Fitting an antibody Fv to a charged helical face on a cupin-domain protein

This tutorial follows an antibody Fv, a paired heavy and light variable domain, as its binding surface was altered against a cupin 2 conserved barrel domain-containing protein from Candidatus Uhrbacteria. The site posed a mixed chemical problem. Much of it is helix, and that helix carries acids and bases side by side, with greasy side chains among them. A polar loop borders the helix. A binder here must answer charges of both signs while still covering the nonpolar patches.

Target sequence: MSTSIPQLQDAERLDLGGYTVYIVSATHARSEGYVELPPGKEMQRHHRSVEERLKQIEGDSVVTVFGNDGEPVVHELPRGAELNIPAVTEHIHANPYGKPSLTHWRFEGDIIDTLEEQRMLAKRLEEERST

Starting design: VH: QVQLTESGPGLVAPSQSLSITCTVSGFSLSGHLIHWVRQPPGKGLEWLVVILSLGITMYNSALKSRLSISKDNSKSQVFLKMNSLQTDDTAMYYCARGGSMTYWGQGTTLTVSS VL: DIELTQSPATLSVTPGDSVSLSCRASQSVENFLHWYQQKSHESPRLLIKYDNILESGIPSRFSGSGSGTDFTLSINSVETEDFGMYFCQQTQYLSLTFGGGTKLEIK

Structure prediction before any mutation:
Amino acid sequence: MSTSIPQLQDAERLDLGGYTVYIVSATHARSEGYVELPPGKEMQRHHRSVEERLKQIEGDSVVTVFGNDGEPVVHELPRGAELNIPAVTEHIHANPYGKPSLTHWRFEGDIIDTLEEQRMLAKRLEEERST
Amino acid sequence: QVQLTESGPGLVAPSQSLSITCTVSGFSLSGHLIHWVRQPPGKGLEWLVVILSLGITMYNSALKSRLSISKDNSKSQVFLKMNSLQTDDTAMYYCARGGSMTYWGQGTTLTVSS
Amino acid sequence: DIELTQSPATLSVTPGDSVSLSCRASQSVENFLHWYQQKSHESPRLLIKYDNILESGIPSRFSGSGSGTDFTLSINSVETEDFGMYFCQQTQYLSLTFGGGTKLEIK
């Protein structure tokens, strides 16, 4: 992998209520982008329909993975660390540290529904701020 | 194989409530969003509601007071309820998956008649 | 709500003709504009997503163009299976909305 940080300027930006997703490219065959987690921010527990490949770019983060037995496995992601999260595997991506976290994400498969869902949520949150 | 199948009561009297079910297969509801869309006979399409993978819902503003949506991920089912039915709620009701509605069910007909 | 106006309401053509169907939005929807085909007694079928991206399995004679408020679905060399209704849809704003449709029929 090598994703240029300069491409972040032109990426589609989604403000998801306390964290930011950047979409660099998205097709039914593969998608990639970044997630920016401010200090103390934790994403909601979720899973993806396709294996997710992470690389920590700036700052640090933590991913807690829940196996079939429900036992959590904690993965610390210091800068440069990589993690693959299997399809349909519940996890929580969090930044429990004092500096912003930037993590590259990549899918070799179709997650267009997930990205469209995030677009809808971002639009709803934007509309709520305007009222 | 992605499939969506709607089922419902067919015929309902005015003022009663509609309850229809979208049963899915070939994917998990916990990872995908589902819309409901209706089409009155001989007319165009009207979006009703979406439920997101984690349960967030967004409704057509004109119908919001009469609609509710829920799902049961373990049963692979999405439920639409509409209250205070009138004859102009007569339509084909579809469920569809995806932000650009890539997959559609075959629809279920609702007739509201006394 | 965003109003989508499709024109013409009906388009009568002979197989082999090339046609263009118009969809105009009441305000910019950027590229969040999609096209569906619906044949008699069938569910809608997604043809084009995000203005100009052809859905998998859709013949290359279909194409989309435009942006913002003015969009076009083009069918190069209409085939007999193409007759039916065509709807545009926007997903930029809630509530999501469809156009009123264009009927493509045999002349």

Residues of the heavy chain are marked H: and those of the light chain L:, numbered sequentially along each chain; target residues are called the target's. All the structures, contacts and outcomes described here were computed, and none was measured in a laboratory.

On the target's helix, the acids are Asp113, Glu116, Glu117 and Glu127, the bases are Arg119, Lys123 and Arg124, and the greasy residues include Met120 and Leu121. The bordering loop contains Gln44, Arg45, His46, His47, Arg48 and Ser49. In the starting model, H:Leu33 and H:Leu52 packed against the target's Glu117, H:Ser53 hydrogen-bonded to that same residue, and H:Arg97 formed a salt bridge with the target's Asp113. H:Ser30 reached the target's His47 in the loop. The light chain met the target's Glu116, Arg119, Lys123 and Arg124. Each trial below was compared with the working design, meaning the best design up to that point.

Trial 1 made the mutation L:L94F, in the third light-chain loop. It was predicted to be strongly beneficial, and the mutated antibody became the working design. L:Leu94 had packed only on the target's Arg124. L:Phe94 packed on Met120, Arg124 and Glu127 of the target, and its backbone gained a hydrogen bond to Glu127. A likely reason is size: the larger aromatic ring can cover more of the helix than leucine can, including the nonpolar Met120.

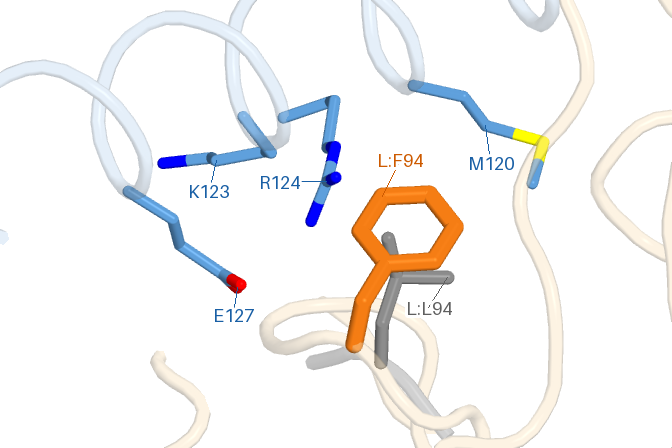
Mutation L:L94F, with the old side chain in gray, the new one in orange and the target's Met120, Lys123, Arg124 and Glu127 in blue. Here and below, any dashes link polar atoms that lie close in one sampled model; a bond that most other predictions lack is treated as absent in the text.

Trial 2 made the mutation H:S53T, in the second heavy-chain loop. The predicted effect was strongly negative, so the working design was kept. H:Ser53 had hydrogen-bonded to the target's Glu117, both through its backbone and in a further hydrogen bond. For H:Thr53 the model gave no placement that could be trusted, so its contacts cannot be read. Threonine keeps the hydroxyl group but adds a methyl, and the extra bulk may not have been accommodated at this close contact.

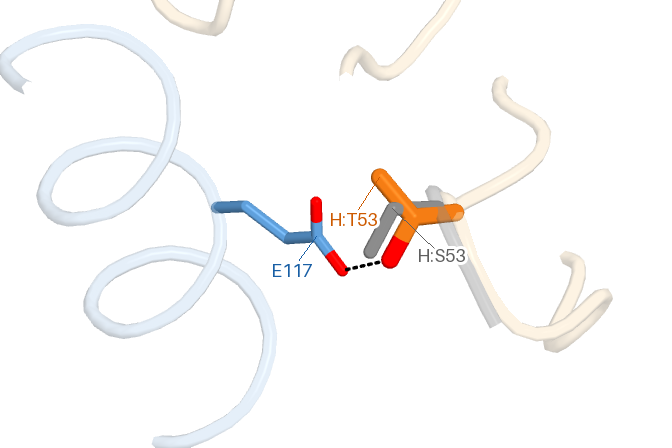
Mutation H:S53T, shown beside the target's Glu117.

Trial 3 made the mutation H:G31N, in the first heavy-chain loop. It was predicted to be advantageous, by a plain margin, and was carried forward into the working design. H:Gly31, having no side chain, had only grazed the target's Thr114. H:Asn31 formed hydrogen bonds to the target's His47, one of them to that residue's backbone. The probable explanation is that a polar side chain now stood where there had been none, next to a polar loop.

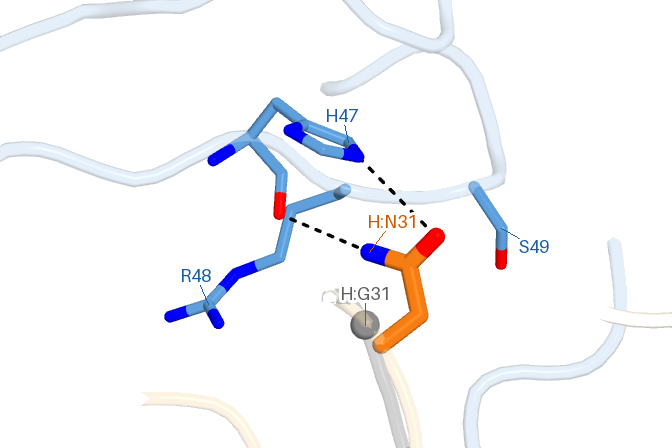
Mutation H:G31N, shown with the target's His47, Arg48 and Ser49.

Trial 4 combined three mutations: H:L33W in the first heavy-chain loop, H:G99M in the third, and L:Q92D in the third light-chain loop. Together they were predicted to be severely damaging, and the working design did not change. Before the trial, H:Leu33 packed on the target's Glu117, the backbone of H:Gly99 hydrogen-bonded to Glu116, and L:Gln92 hydrogen-bonded to Lys123. None of the three replacements was placed reliably. Two of them put much larger side chains into the interface, which may have crowded it, but the trial cannot say which mutation did the harm. The aspartate, which might have been expected to suit a lysine, was never tested alone.

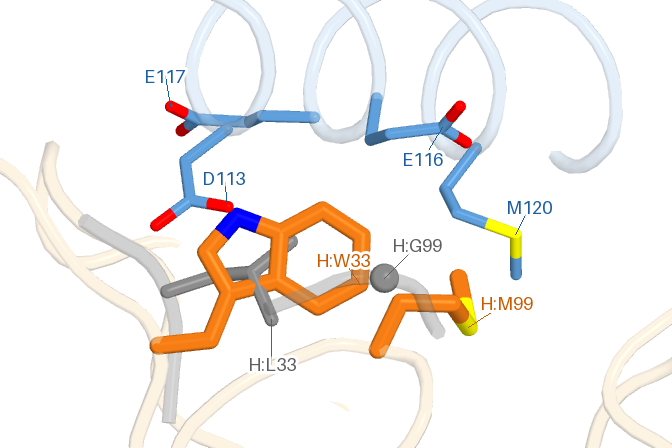
Mutations H:L33W and H:G99M, shown with the target's Asp113, Glu116, Glu117 and Met120.

Trial 5 made the mutation H:L52I, in the second heavy-chain loop. It was predicted to be deleterious, though not drastically, and the working design stood. H:Leu52 had packed on the target's Glu117, and H:Ile52 did the same. The modelled difference lay elsewhere: the backbone of H:Ser100 lost its hydrogen bond to the target's Glu116. Leucine and isoleucine are similarly greasy, so their different shapes may matter here, but the contacts at the mutated position do not explain the result.

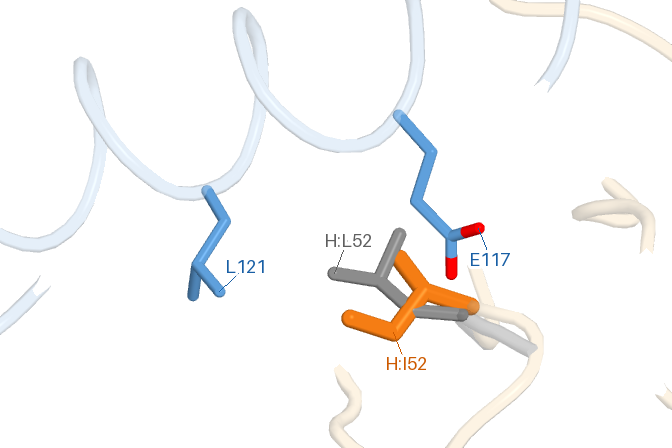
Mutation H:L52I, shown with the target's Glu117 and Leu121.

Trial 6 again combined three mutations: H:L33Q in the first heavy-chain loop, and L:Y93N and L:F94Y in the third light-chain loop. The predicted effect was strongly negative, and the working design remained as it was. H:Leu33 had packed on the target's Glu117, and L:Tyr93 had lightly touched Glu127. L:Phe94 had packed on Met120, Lys123, Arg124 and Glu127, with its backbone hydrogen-bonded to Glu127. No new side chain had a dependable position in the model. All three mutations made their positions more polar or, at L:93, removed an aromatic ring, which may have weakened the nonpolar cover. The blame cannot be divided among them.

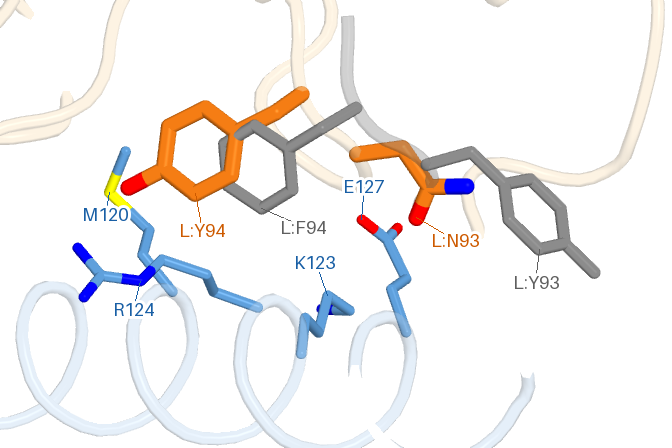
Mutations L:F94Y and L:Y93N, shown with the target's Met120, Lys123, Arg124 and Glu127.

Trial 7 made the mutation H:S30I, in the first heavy-chain loop. It was predicted to be damaging to a moderate degree, and the working design was retained. H:Ser30 had hydrogen-bonded to the target's His47. H:Ile30 still lay against that histidine but could only pack on it. Isoleucine's side chain cannot form hydrogen bonds, so the loss of a polar contact is a reasonable explanation.

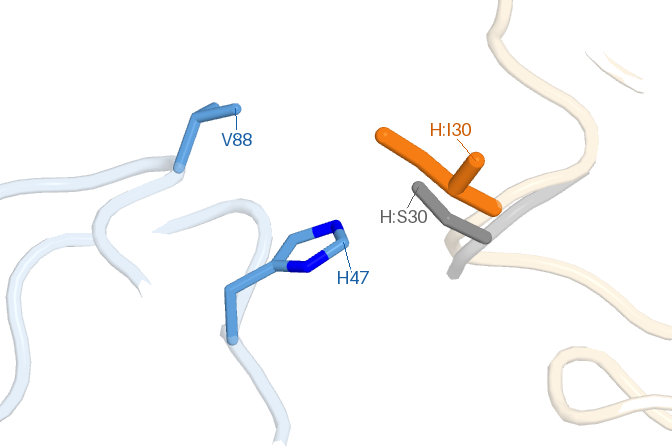
Mutation H:S30I, shown with the target's His47 and Val88.

Trial 8 combined H:L52F and H:M58I, both in the second heavy-chain loop, with L:F32D in the first light-chain loop. The set was predicted to be beneficial, by a plain margin, and all three mutations entered the working design. H:Leu52 had packed on the target's Glu117, whereas H:Phe52 packed on Glu117, Met120 and Leu121. H:Ile58 packed on Arg124, as H:Met58 had. L:Phe32 had packed on Lys123, and L:Asp32 formed a salt bridge with it. Around these sites, L:Glu30 gained a salt bridge with Lys123, L:Lys49 gained one with Glu116, and H:Lys64 no longer sat close to the like-charged Arg124. Against this, H:Gly99 and L:Tyr50 each lost a hydrogen bond to Glu116. Wider aromatic cover and better-matched charges may both have helped, but the trial does not separate the three mutations.

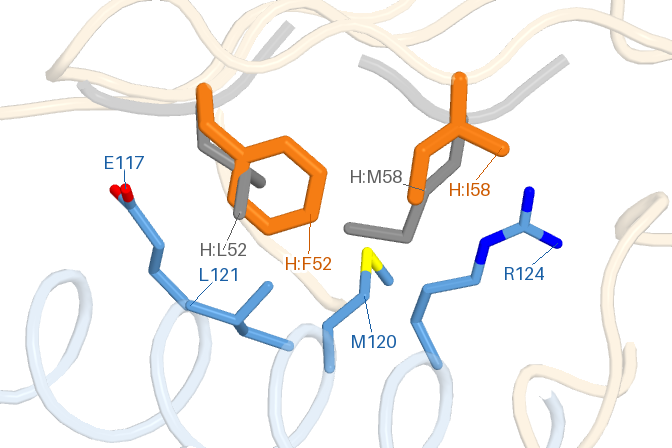
Mutations H:L52F and H:M58I, shown with the target's Glu117, Met120, Leu121 and Arg124.

Trial 9 made the mutation H:G98R, in the third heavy-chain loop. The predicted effect was negative, of moderate size, and the working design was unchanged. H:Gly98 had only skimmed the target's Asp113. H:Arg98 packed on that residue and formed a salt bridge with it, and L:Tyr50 gained a hydrogen bond to Glu116. Yet H:Ser30 and H:Asn31 lost hydrogen bonds to His47, and L:Glu30 lost its salt bridge with Lys123. Asp113 was already paired with H:Arg97, so a second arginine may have added too little to repay what was lost.

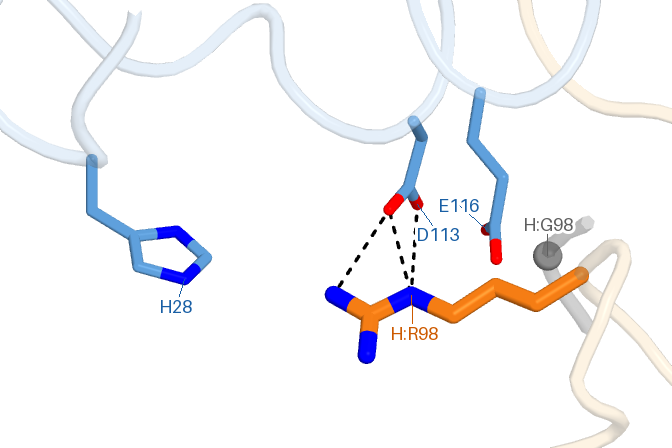
Mutation H:G98R, shown with the target's His28, Asp113 and Glu116.

Trial 10 made the mutation L:K49Y, in the light-chain framework beside the second loop. It was predicted to be deleterious, again moderately, and was not adopted. L:Lys49 had formed a salt bridge with the target's Glu116, while L:Tyr49 only brushed Glu116 and His28. Some contacts appeared elsewhere, including a backbone hydrogen bond from H:Gly99 to Glu116, but L:Glu30 lost its salt bridge with Lys123. Tyrosine carries no positive charge to answer the glutamate, which probably accounts for part of the effect.

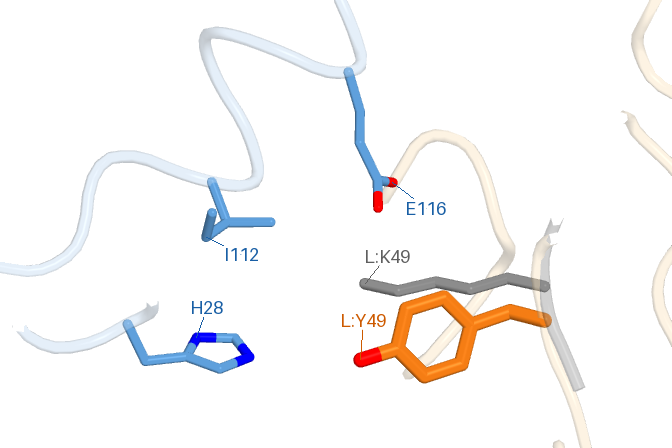
Mutation L:K49Y, shown with the target's His28, Ile112 and Glu116.

Trial 11 made the mutation L:D32M, in the first light-chain loop. It was predicted to be neutral, so the working design kept its aspartate. L:Asp32 had formed a salt bridge with the target's Lys123; L:Met32 packed on Lys123 and Arg119 instead. The packing may have made up for the lost charge pair, since the long side chains of lysine and arginine have nonpolar stretches as well as charged ends.

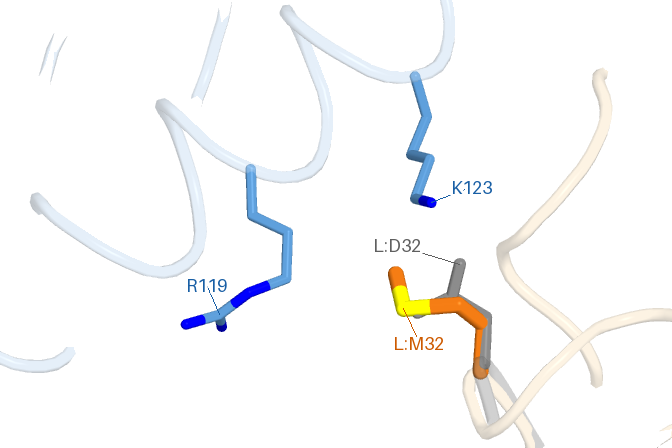
Mutation L:D32M, shown with the target's Arg119 and Lys123.

Trial 12 made the mutation H:F52H, in the second heavy-chain loop. It was predicted to be severely damaging, and the phenylalanine stayed. H:Phe52 had packed on the target's Glu117, Met120 and Leu121, while H:His52 had no position in the model that could be relied on. Histidine is also a ring, but a smaller and more polar one, and so is probably a poorer partner for methionine and leucine.

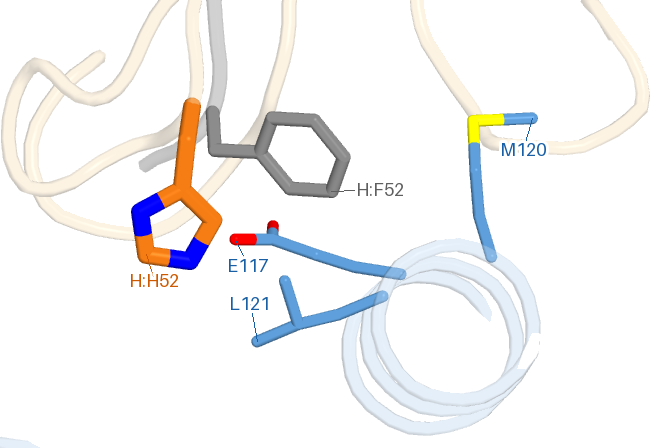
Mutation H:F52H, with the variant laid onto the earlier design's pose, beside the target's Glu117, Met120 and Leu121.

Trial 13 made the mutation L:Y93F, in the third light-chain loop. It was predicted to be tolerated, with no real change, and the working design was left alone. Both L:Tyr93 and L:Phe93 packed on the target's Glu127. The two differ only by a hydroxyl group, which seems to contribute little here.

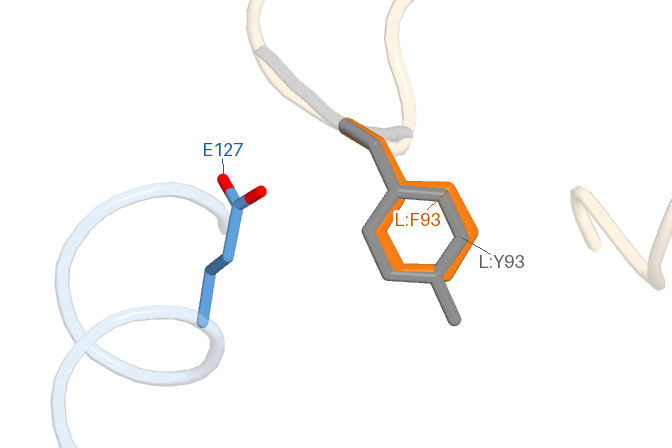
Mutation L:Y93F, shown beside the target's Glu127.

Trial 14 made the mutation H:S30T, in the first heavy-chain loop. Its predicted effect was neutral, and serine was kept. H:Ser30 had hydrogen-bonded to the target's His47; H:Thr30 did so too, and packed on it as well. H:Asn31, meanwhile, lost its hydrogen bond to the backbone of His47. Threonine retains the hydroxyl group, which may be why the change was absorbed.

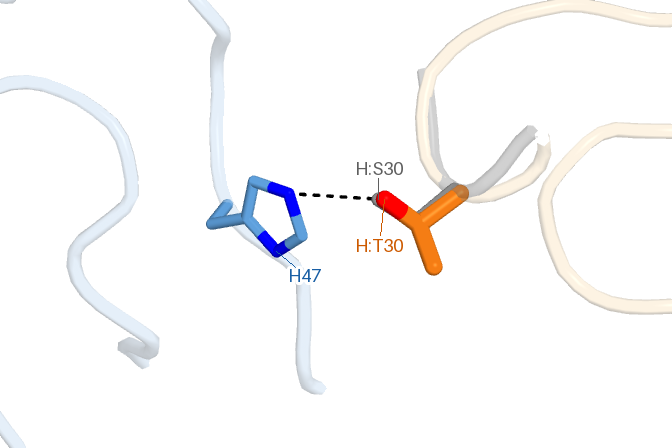
Mutation H:S30T, shown beside the target's His47.

The best design overall was therefore the one that emerged from trial 8. It differed from the start by H:G31N, H:L52F, H:M58I, L:F32D and L:L94F, and was predicted to be far better than the starting antibody.

Final design: VH: QVQLTESGPGLVAPSQSLSITCTVSGFSLSNHLIHWVRQPPGKGLEWLVVIFSLGITIYNSALKSRLSISKDNSKSQVFLKMNSLQTDDTAMYYCARGGSMTYWGQGTTLTVSS VL: DIELTQSPATLSVTPGDSVSLSCRASQSVENDLHWYQQKSHESPRLLIKYDNILESGIPSRFSGSGSGTDFTLSINSVETEDFGMYFCQQTQYFSLTFGGGTKLEIK

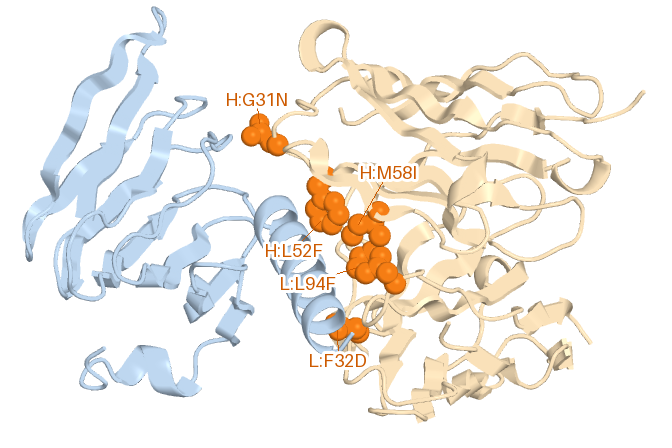
The whole final complex, with the target in pale blue, the binder in pale orange and the side chains that differ from the start as orange spheres.

Taken together, the predictions favor a binder that lays nonpolar side chains over the target's Met120 and Leu121 and meets the surrounding charges with opposite ones. Position L:94 favored a large aromatic: phenylalanine clearly surpassed leucine, while tyrosine failed only in company with other mutations. Position H:52 also appears to want a broad nonpolar side chain. Isoleucine and histidine both did worse there than the residues they replaced, although phenylalanine arrived with two partners and its own share is unknown.

Near the target's His47, small polar side chains were preferred: serine or threonine at H:30, and asparagine at H:31. H:Ser53, against Glu117, is best left alone, since even threonine was predicted to be costly. L:Lys49 suits Glu116 and should keep its positive charge. L:32 is more forgiving, as aspartate and methionine fared alike, and L:93 accepted either tyrosine or phenylalanine. H:Leu33 is best kept for now, though its two replacements were tried only within damaging groups.

What to avoid is polarity over the greasy patch, loss of hydrogen bonds to His47, and new charge where a partner is already satisfied. The second arginine beside Asp113 showed that a gained salt bridge does not guarantee a better predicted binder.